The target was calcyphosin.

Target sequence: MDAVDTTMEKLRAQCLSRGASGIQGVARFFRRLDRDGSRSLDVGELQRGLAELGLVLDAAEMEGVCRRWDRDGSGTLDLEEFLRALRPPMSQAREAVVAAAFAKLDRSGDGVVTVDDLRGVYSGCTHPKVRSGEWTEEQVLRHFLDNFDSSEKDGQVTLAEFQDYYSGVSASMDTDEEFVAMMTSAWRL

Starting binder: SDEEARKILRSLLAKYARLRKKYIAVRKKLEEGADEELEDEAEDLEEQMSYLEHLIFLFYMFFFAR

Computed backbone of the complex, before any changes:
């Protein structure tokens, strides 16, 4: 584990000490700071934001974090990569069941799931909104995919986006057994 | 089993109903006056409800599609 990984564990622990949804609250705060949609923060913005949230990093720690996610060398960090790194990592058991769920949808094996893939495993939807006529089956399937496609609403979901969504769900469950049982049941694995 | 799936779904629906009730109460209090803690609680409840909606939807997609 390198120094930046240790720093991220420190930040994560501080966020979690604020309550079960502390990481999500921090993510919401930083996304709000990105008002121009640039998806990046400079060092000063990050430092100020952390201080406002009562999160503590020294100068060396701050520099390391900013350098790790400064993909273009501009002196700014990629906001979504930083927030993704802040989430608790899923255990191998949790990652395995998420991968199994994704594989059930990704019939072509190309790492991208589309509405067509959903139709391939879906044999009829009894969703209340479909039964009422409020939504068509197509709208239900697209709505389902939109849950995962946080950066682009192009109807394509990557494994990484799928994993990112379930890492959020995973954070709300205390044990691997609870998470695995829920996923296995819900996805009919 | 289908029986286990229905039991889990019932539990999810019950939890969703409890969270929705709390959410409505928090929104009513916010109508009476702004409060940063209440706004954060409302956003947290929205996120939890969104995850439950997603999980409940999976049961409609995979178990009750026959």
């Amino acid at each position: 584990m390198d120094a930046v990984d240790t720093t991220m564990e420190k930040l994560r622990a501080q966020c979690l000490s604020r309550g079960a949804s502390g990481i999500q609250g921090v993510a919401r705060f930083f996304r709000r700071l990105d008002r121009d949609g640039s998806r990046s923060l400079d060092v000063g913005e990050l430092q100020r934001g952390l201080a406002e949230l009562g999160l503590v990093l020294d100068a060396a720690e701050m520099e390391g974090v900013c350098r790790r996610w400064d993909r273009d060398g501009s002196g700014t960090l990629d906001l979504e990569e930083f927030l993704r790194a802040l989430r608790p990592p899923m255990s191998q058991a949790r990652e395995a069941v998420v991968a199994a769920a994704f594989a059930k949808l990704d019939r072509s094996g190309d790492g991208v799931v589309t509405v067509d893939d959903l139709r391939g495993v879906y044999s009829g939807c009894t969703h209340p909104k479909v039964r009422s006529g409020e939504w068509t089956e197509e709208q239900v399937l697209r709505h389902f995919l939109d849950n995962f496609d946080s950066s682009e609403k192009d109807g394509q979901v990557t494994l990484a986006e799928f994993q990112d969504y379930y890492s959020g769900v995973s954070a709300s469950m205390d044990t691997d057994e609870e998470f695995v049982a829920m996923m296995t049941s819900a996805w009919r694995l | 089993s289908d029986e286990e799936a229905r039991k889990i779904l019932r539990s999810l629906l019950a939890k969703y109903a409890r969270l929705r009730k709390k959410y409505i109460a928090v929104r009513k209090k916010l109508e009476e006056g702004a409060d940063e803690e209440l706004e954060d609680e409302a956003e947290d409840l929205e996120e939890q409800m969104s995850y439950l909606e997603h999980l409940i939807f999976l049961f409609y997609m995979f178990f009750f599609a026959r």

All structures and binding effects described here were inferred by computation, not observed in experiments.

## Mutant 1: L58A

Of the starting design, which served as the first template, and the L58A mutant, the better predicted binder was the template. L58, on the binder's second helix, had packed against target F144, A186 and W187, whereas alanine only grazed the first two. Binder F57 and F62 found new contacts, but in this setting they apparently did not make up for the lost hydrophobic packing.

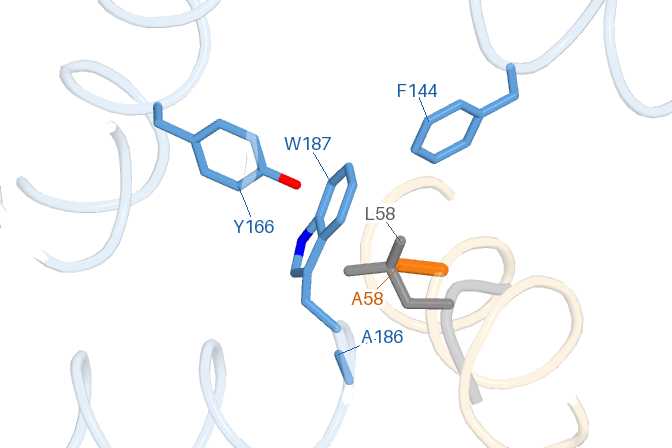
L58A beside target F144, Y166, A186 and W187, with the old side chain in gray, the new one in orange and target residues in blue. These views use one predicted model apiece and draw its polar contacts as dashes; the text counts only contacts that most of the models share.

## Mutant 2: Y51I + A65S

When introduced into the binder, Y51I + A65S improved predicted binding, and this mutant became the template. Y51 had lain across target Y165, G168 and V169; the compact isoleucine kept only V169. In the binder's C-terminal loop, residue 65 moved its contact from target G124 to S123. Isoleucine may have fitted more easily than the ring, or serine may have suited the polar target loop, but the effects could not be separated.

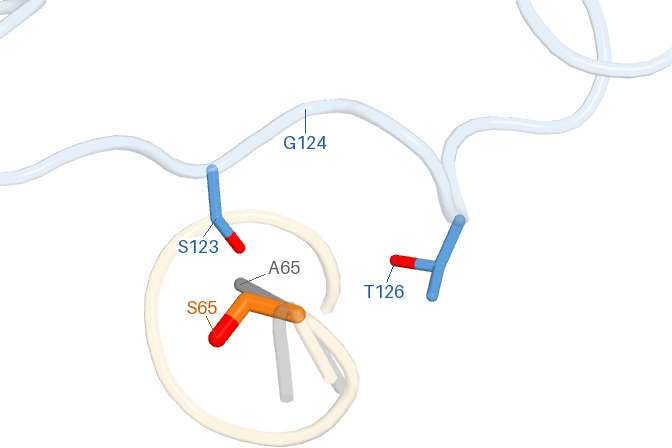
A65S near target S123, G124 and T126.

## Mutant 3: L58W + S65L

The binder bearing L58W + S65L fell far below the template in predicted binding. No reliable bound arrangement emerged, so there were no new contacts to read. Leucine had already reached target F144, A186 and W187, and a tryptophan plausibly overfilled that space, although putting leucine in place of the serine next to target S123 may also have contributed.

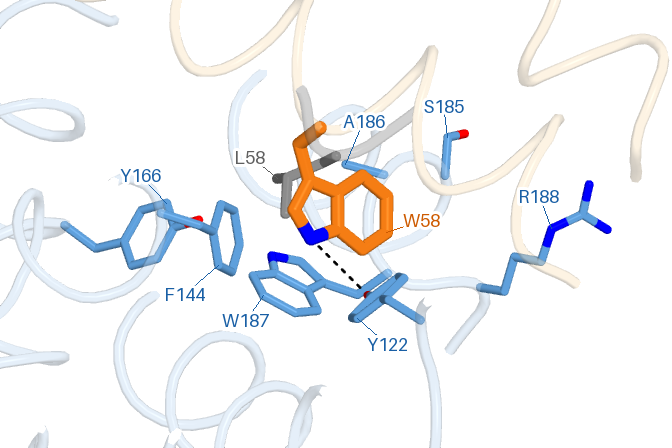
L58W among target Y122, F144, Y166, S185, A186, W187 and R188.

## Mutant 4: D44N + E47Y

With D44N + E47Y, modelled binding held about steady, and the template stayed. Both acids, on the binder's second helix, had formed salt bridges with target R28. The asparagine only brushed S21 and R28, while the tyrosine packed against Q24. Either that packing compensated, or these salt bridges were worth little, as is common for those exposed to water.

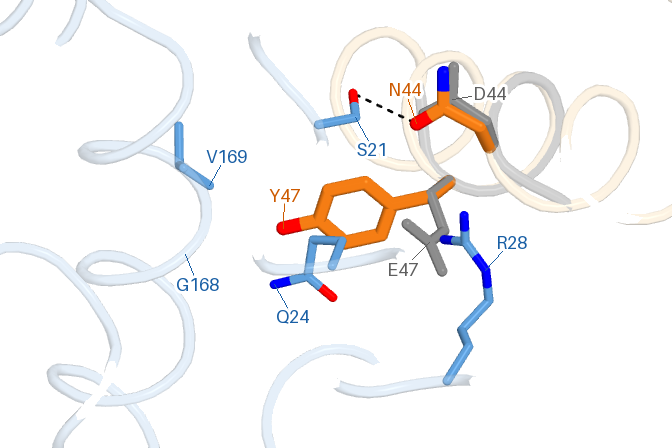
D44N + E47Y near target S21, Q24, R28, G168 and V169.

## Mutant 5: D44Q + L58M

Between the template and the D44Q + L58M mutant, the prediction favored the template. Glutamine still leaned on target R28 but could not form a salt bridge. Methionine reached the same F144, A186 and W187 as leucine, while binder F62 exchanged target K104 for Y122. Since the previous mutant had tolerated a neutral residue 44, the cost of ordering a flexible methionine was a reasonable suspect, though an unproven one.

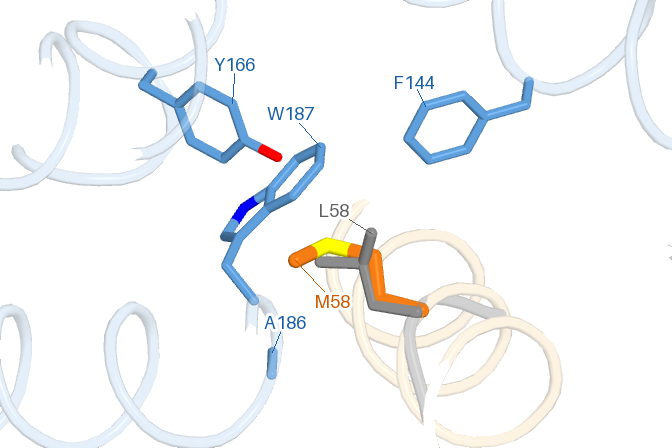
L58M beside target F144, Y166, A186 and W187.

## Mutant 6: L58A + F62I

Introducing L58A + F62I impaired predicted binding. Of leucine's three target partners, A58 retained only W187. Near the end of the same helix, I62 touched Y122, W187 and R188 but lacked the phenylalanine's contacts with K104 and V121 and its backbone hydrogen bond to R188. Binder M61 gained target L141 and W187, yet shrinking two neighboring hydrophobic side chains probably left the patch underfilled.

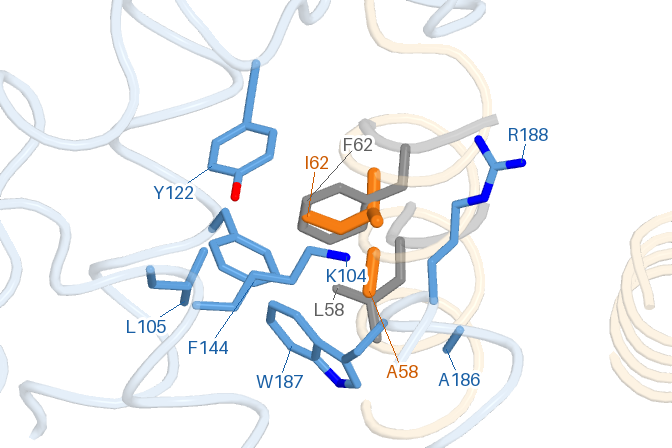
L58A + F62I among target K104, L105, Y122, F144, A186, W187 and R188.

## Mutant 7: E47D

The binder bearing E47D was predicted to perform much like the template and was not carried forward. Aspartate, shorter by one methylene, gave up the packing against target R28 but preserved the salt bridge. Side-chain length seemed to matter little here.

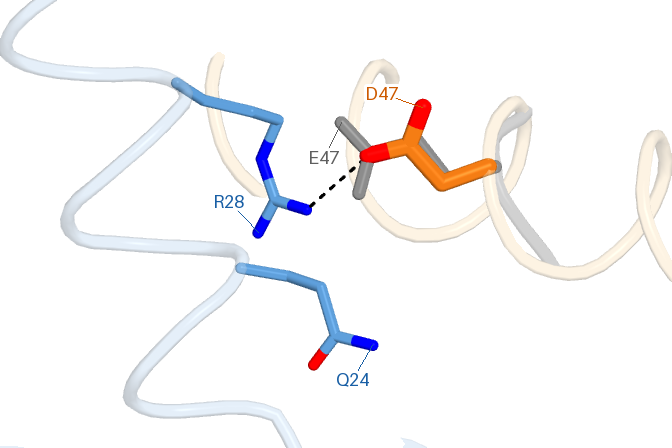
E47D near target Q24 and R28.

## Mutant 8: E47K

With E47K, binding dropped in the model. Lysine made no lasting contact with the target, so the salt bridge to R28 disappeared, and binder D44 also stopped packing against that arginine. As tyrosine had been tolerated at 47 alongside D44N, the likelier problem was placing a positive charge next to R28.

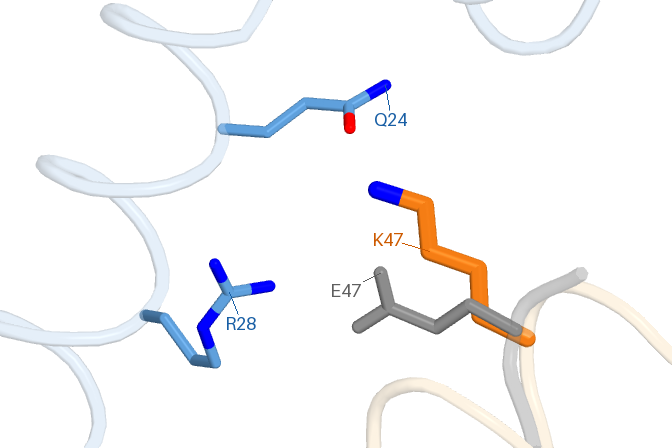
E47K near target Q24 and R28.

## Mutant 9: F57D + M61I

Of the template and the F57D + M61I mutant, the mutant was the better predicted binder, and it became the new template. F57 had packed against target H127, V140 and F144; aspartate replaced all this with a hydrogen bond to H127. One helical turn along, I61 kept methionine's contacts with Y122 and F144 and added V140 and L141. Binder F62 shifted onto target L105, Y122 and F144, leaving K104, V121 and its hydrogen bond to R188.

The pair seemed to divide the work, with a polar group meeting the histidine and a branched aliphatic one covering the hydrophobic surface. Neither mutation was tested alone.

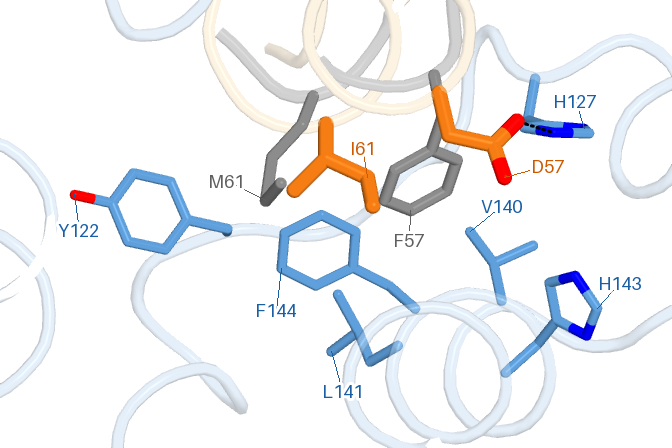
F57D + M61I among target Y122, H127, V140, L141, H143 and F144.

## Mutant 10: K15R

K15R had essentially no effect on predicted binding, and lysine was retained. Neither side chain at this position on the binder's first helix made steady contact with the target, and the charge was unchanged. Elsewhere, binder D40 gained packing against target R32 without evident benefit.

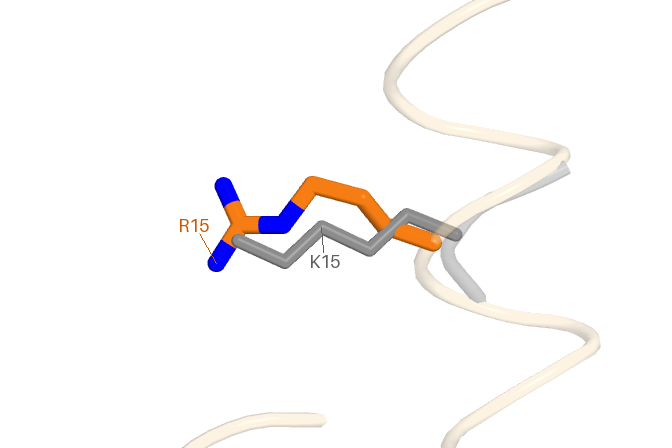
K15R, with no target residue close enough to be drawn.

## Mutant 11: H54I + S65N

The binder bearing H54I + S65N underperformed the template by a large predicted margin. H54, on the second helix, had packed among target F144, F148, Y165 and Y166 while hydrogen bonding to N147 and Y166. Isoleucine touched N147, F148 and Y165 but could make neither bond. Binder I8, L12 and I51 also lost their contacts with target M182 or V169.

N65 gained hydrogen bonds to the target backbone at V121 and S123, so suspicion fell mainly on removing the histidine, whose flat, polar ring suited aromatic surroundings with hydrogen-bonding partners. The double mutant could not establish that.

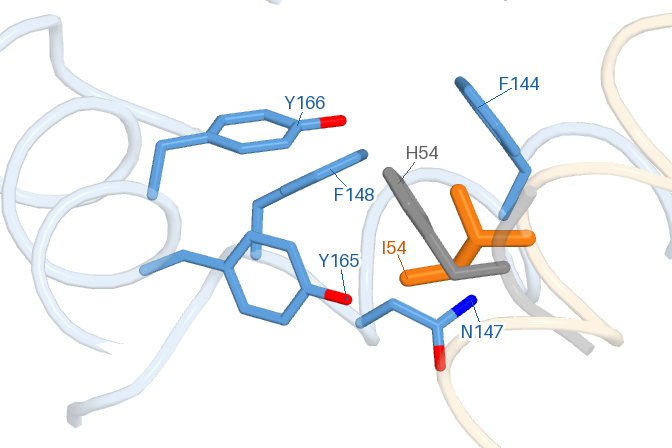
H54I among target F144, N147, F148, Y165 and Y166.

## Mutant 12: D57T + F62L

Modelled binding fell with D57T + F62L. Threonine preserved the hydrogen bond to target H127 and added packing on H127 and F144. Leucine kept Y122 and W187 and made a backbone hydrogen bond to R188, but no longer reached L105, L118 or F144. Losing the ring's reach into this hydrophobic pocket seemed the likelier cause, though the loss of charge at 57 could also have mattered.

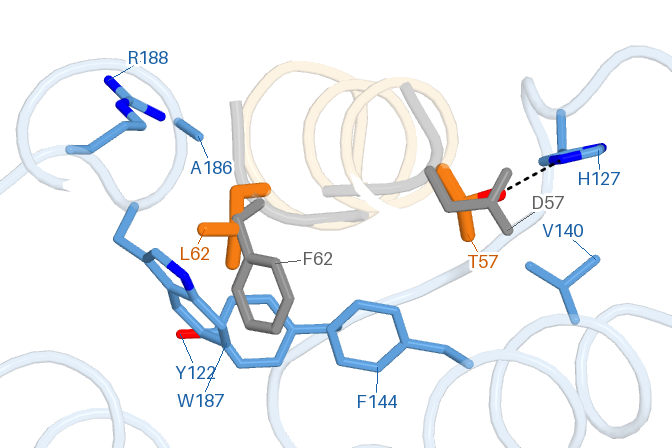
D57T + F62L among target Y122, H127, V140, F144, A186, W187 and R188.

## Mutant 13: L58A

Between the current template and its L58A mutant, the better predicted binder was the mutant, which took over as template. Alanine kept target F144 and gave up A186 and W187, while on the binder's first helix A5 gained target S185 and I8 gained A181.

The same mutation had lowered predicted binding in the starting design, but the binder had since acquired I51, D57, I61 and S65. With I61 and F62 now covering the surface around target F144, leucine may have become dispensable, and removing it may have let both helices settle closer to the target.

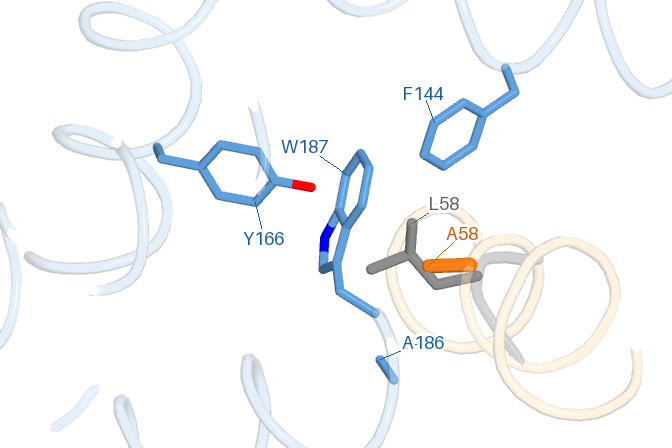
L58A beside target F144, Y166, A186 and W187.

## Mutant 14: F62T

When introduced into this template, F62T severely impaired predicted binding. Threonine kept target Y122 and W187, touched A186 and R188, and hydrogen bonded to the A186 backbone, but it lost L105 and F144. The first helix's new contacts also vanished, as did that between binder Y60 and target T126. This single mutation showed the importance of F62 most directly: a hydrogen bond apparently could not replace a ring filling a hydrophobic pocket.

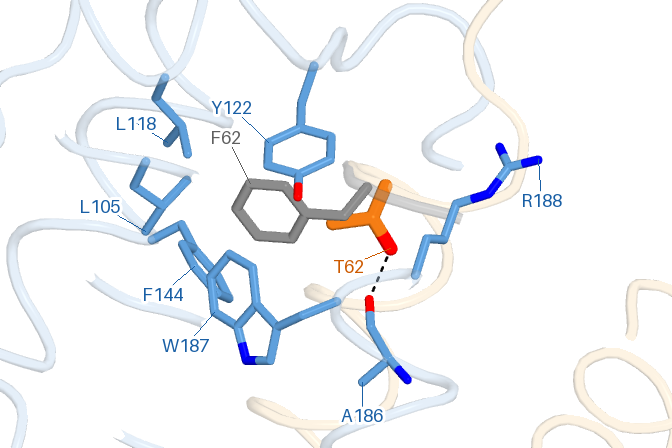
F62T among target L105, L118, Y122, F144, A186, W187 and R188.

## Mutant 15: D44P

The D44P binder underperformed the template in the prediction. Aspartate had hydrogen bonded to target S21 and formed a salt bridge with R28; proline held no steady contact. Binder E47 picked up target G19 and S21, but D40 and E43 lost their salt bridges to the R28/R32 pair. Proline lacks the amide hydrogen a helix needs, so it probably distorted this whole acidic stretch, costing more than the charge alone.

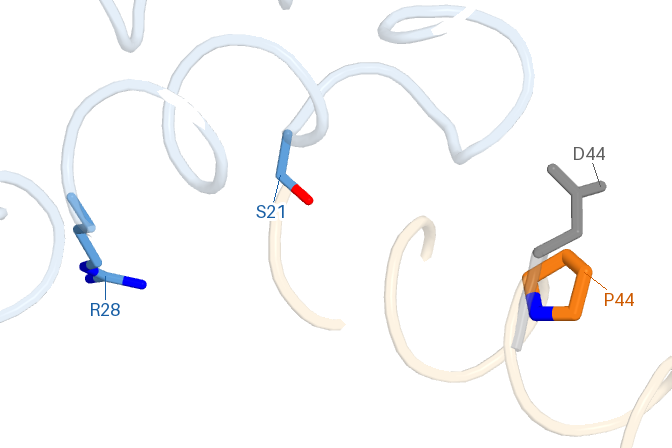
D44P near target S21 and R28.

## Mutant 16: A58V + F62M

With A58V + F62M, computed binding declined. Valine regained target A186 and W187, while methionine held Y122 and W187 but lost L105 and F144. Binder A5 and I8 again lost target S185 and A181. Added bulk at 58 may have displaced the first helix, but F62T had removed the same contacts, so losing the ring could have been enough.

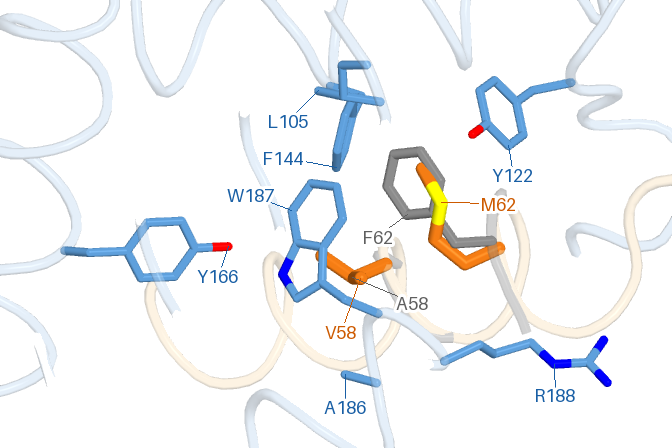
A58V + F62M among target L105, Y122, F144, Y166, A186, W187 and R188.

## Mutant 17: Y16F

Neither the template nor the Y16F mutant emerged as the better predicted binder, so tyrosine stayed. The mutation removed a hydroxyl from a first-helix position that had no stable target contact before or after.

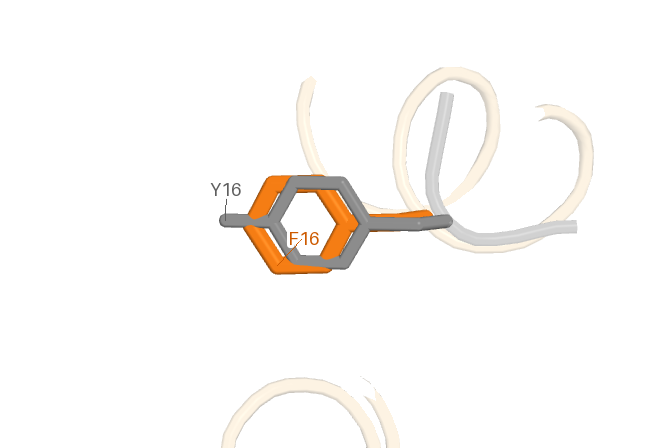
Y16F, with no target residue near enough to be shown.

## What the target wants

The best design was mutant 13, which carried Y51I + F57D + L58A + M61I + A65S. It had a confidently modelled interface and was predicted to bind far better than the starting design.

Final binder: SDEEARKILRSLLAKYARLRKKYIAVRKKLEEGADEELEDEAEDLEEQMSILEHLIDAFYIFFFSR

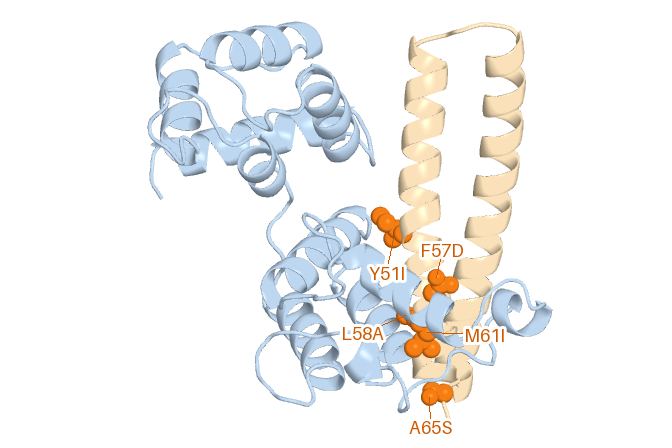
The whole final complex, with the target in pale blue, the binder in pale orange and side chains that differ from the start as orange spheres.

The predictions favored an interface carried by the binder's second helix. Position 62 called for phenylalanine against target L105, Y122, F144 and W187; every mutant replacing it fared worse. Histidine appeared to suit position 54, combining aromatic packing with hydrogen bonds to target N147 and Y166. Isoleucine at 61, against target V140 and L141, worked together with aspartate at 57 facing H127. Isoleucine at 51, on target V169, and serine at 65 were likewise favored as a pair. Position 58 depended on its neighbors, preferring leucine at first and alanine once those changes were in place.

The acidic stretch at binder 40, 43, 44 and 47 complemented target R28 and R32 and tolerated some neutral replacements. The predictions argued against a positive charge at 47, proline at 44, smaller or nonaromatic residues at 62 and, less certainly, a bulky ring at 58 or a purely aliphatic residue at 54.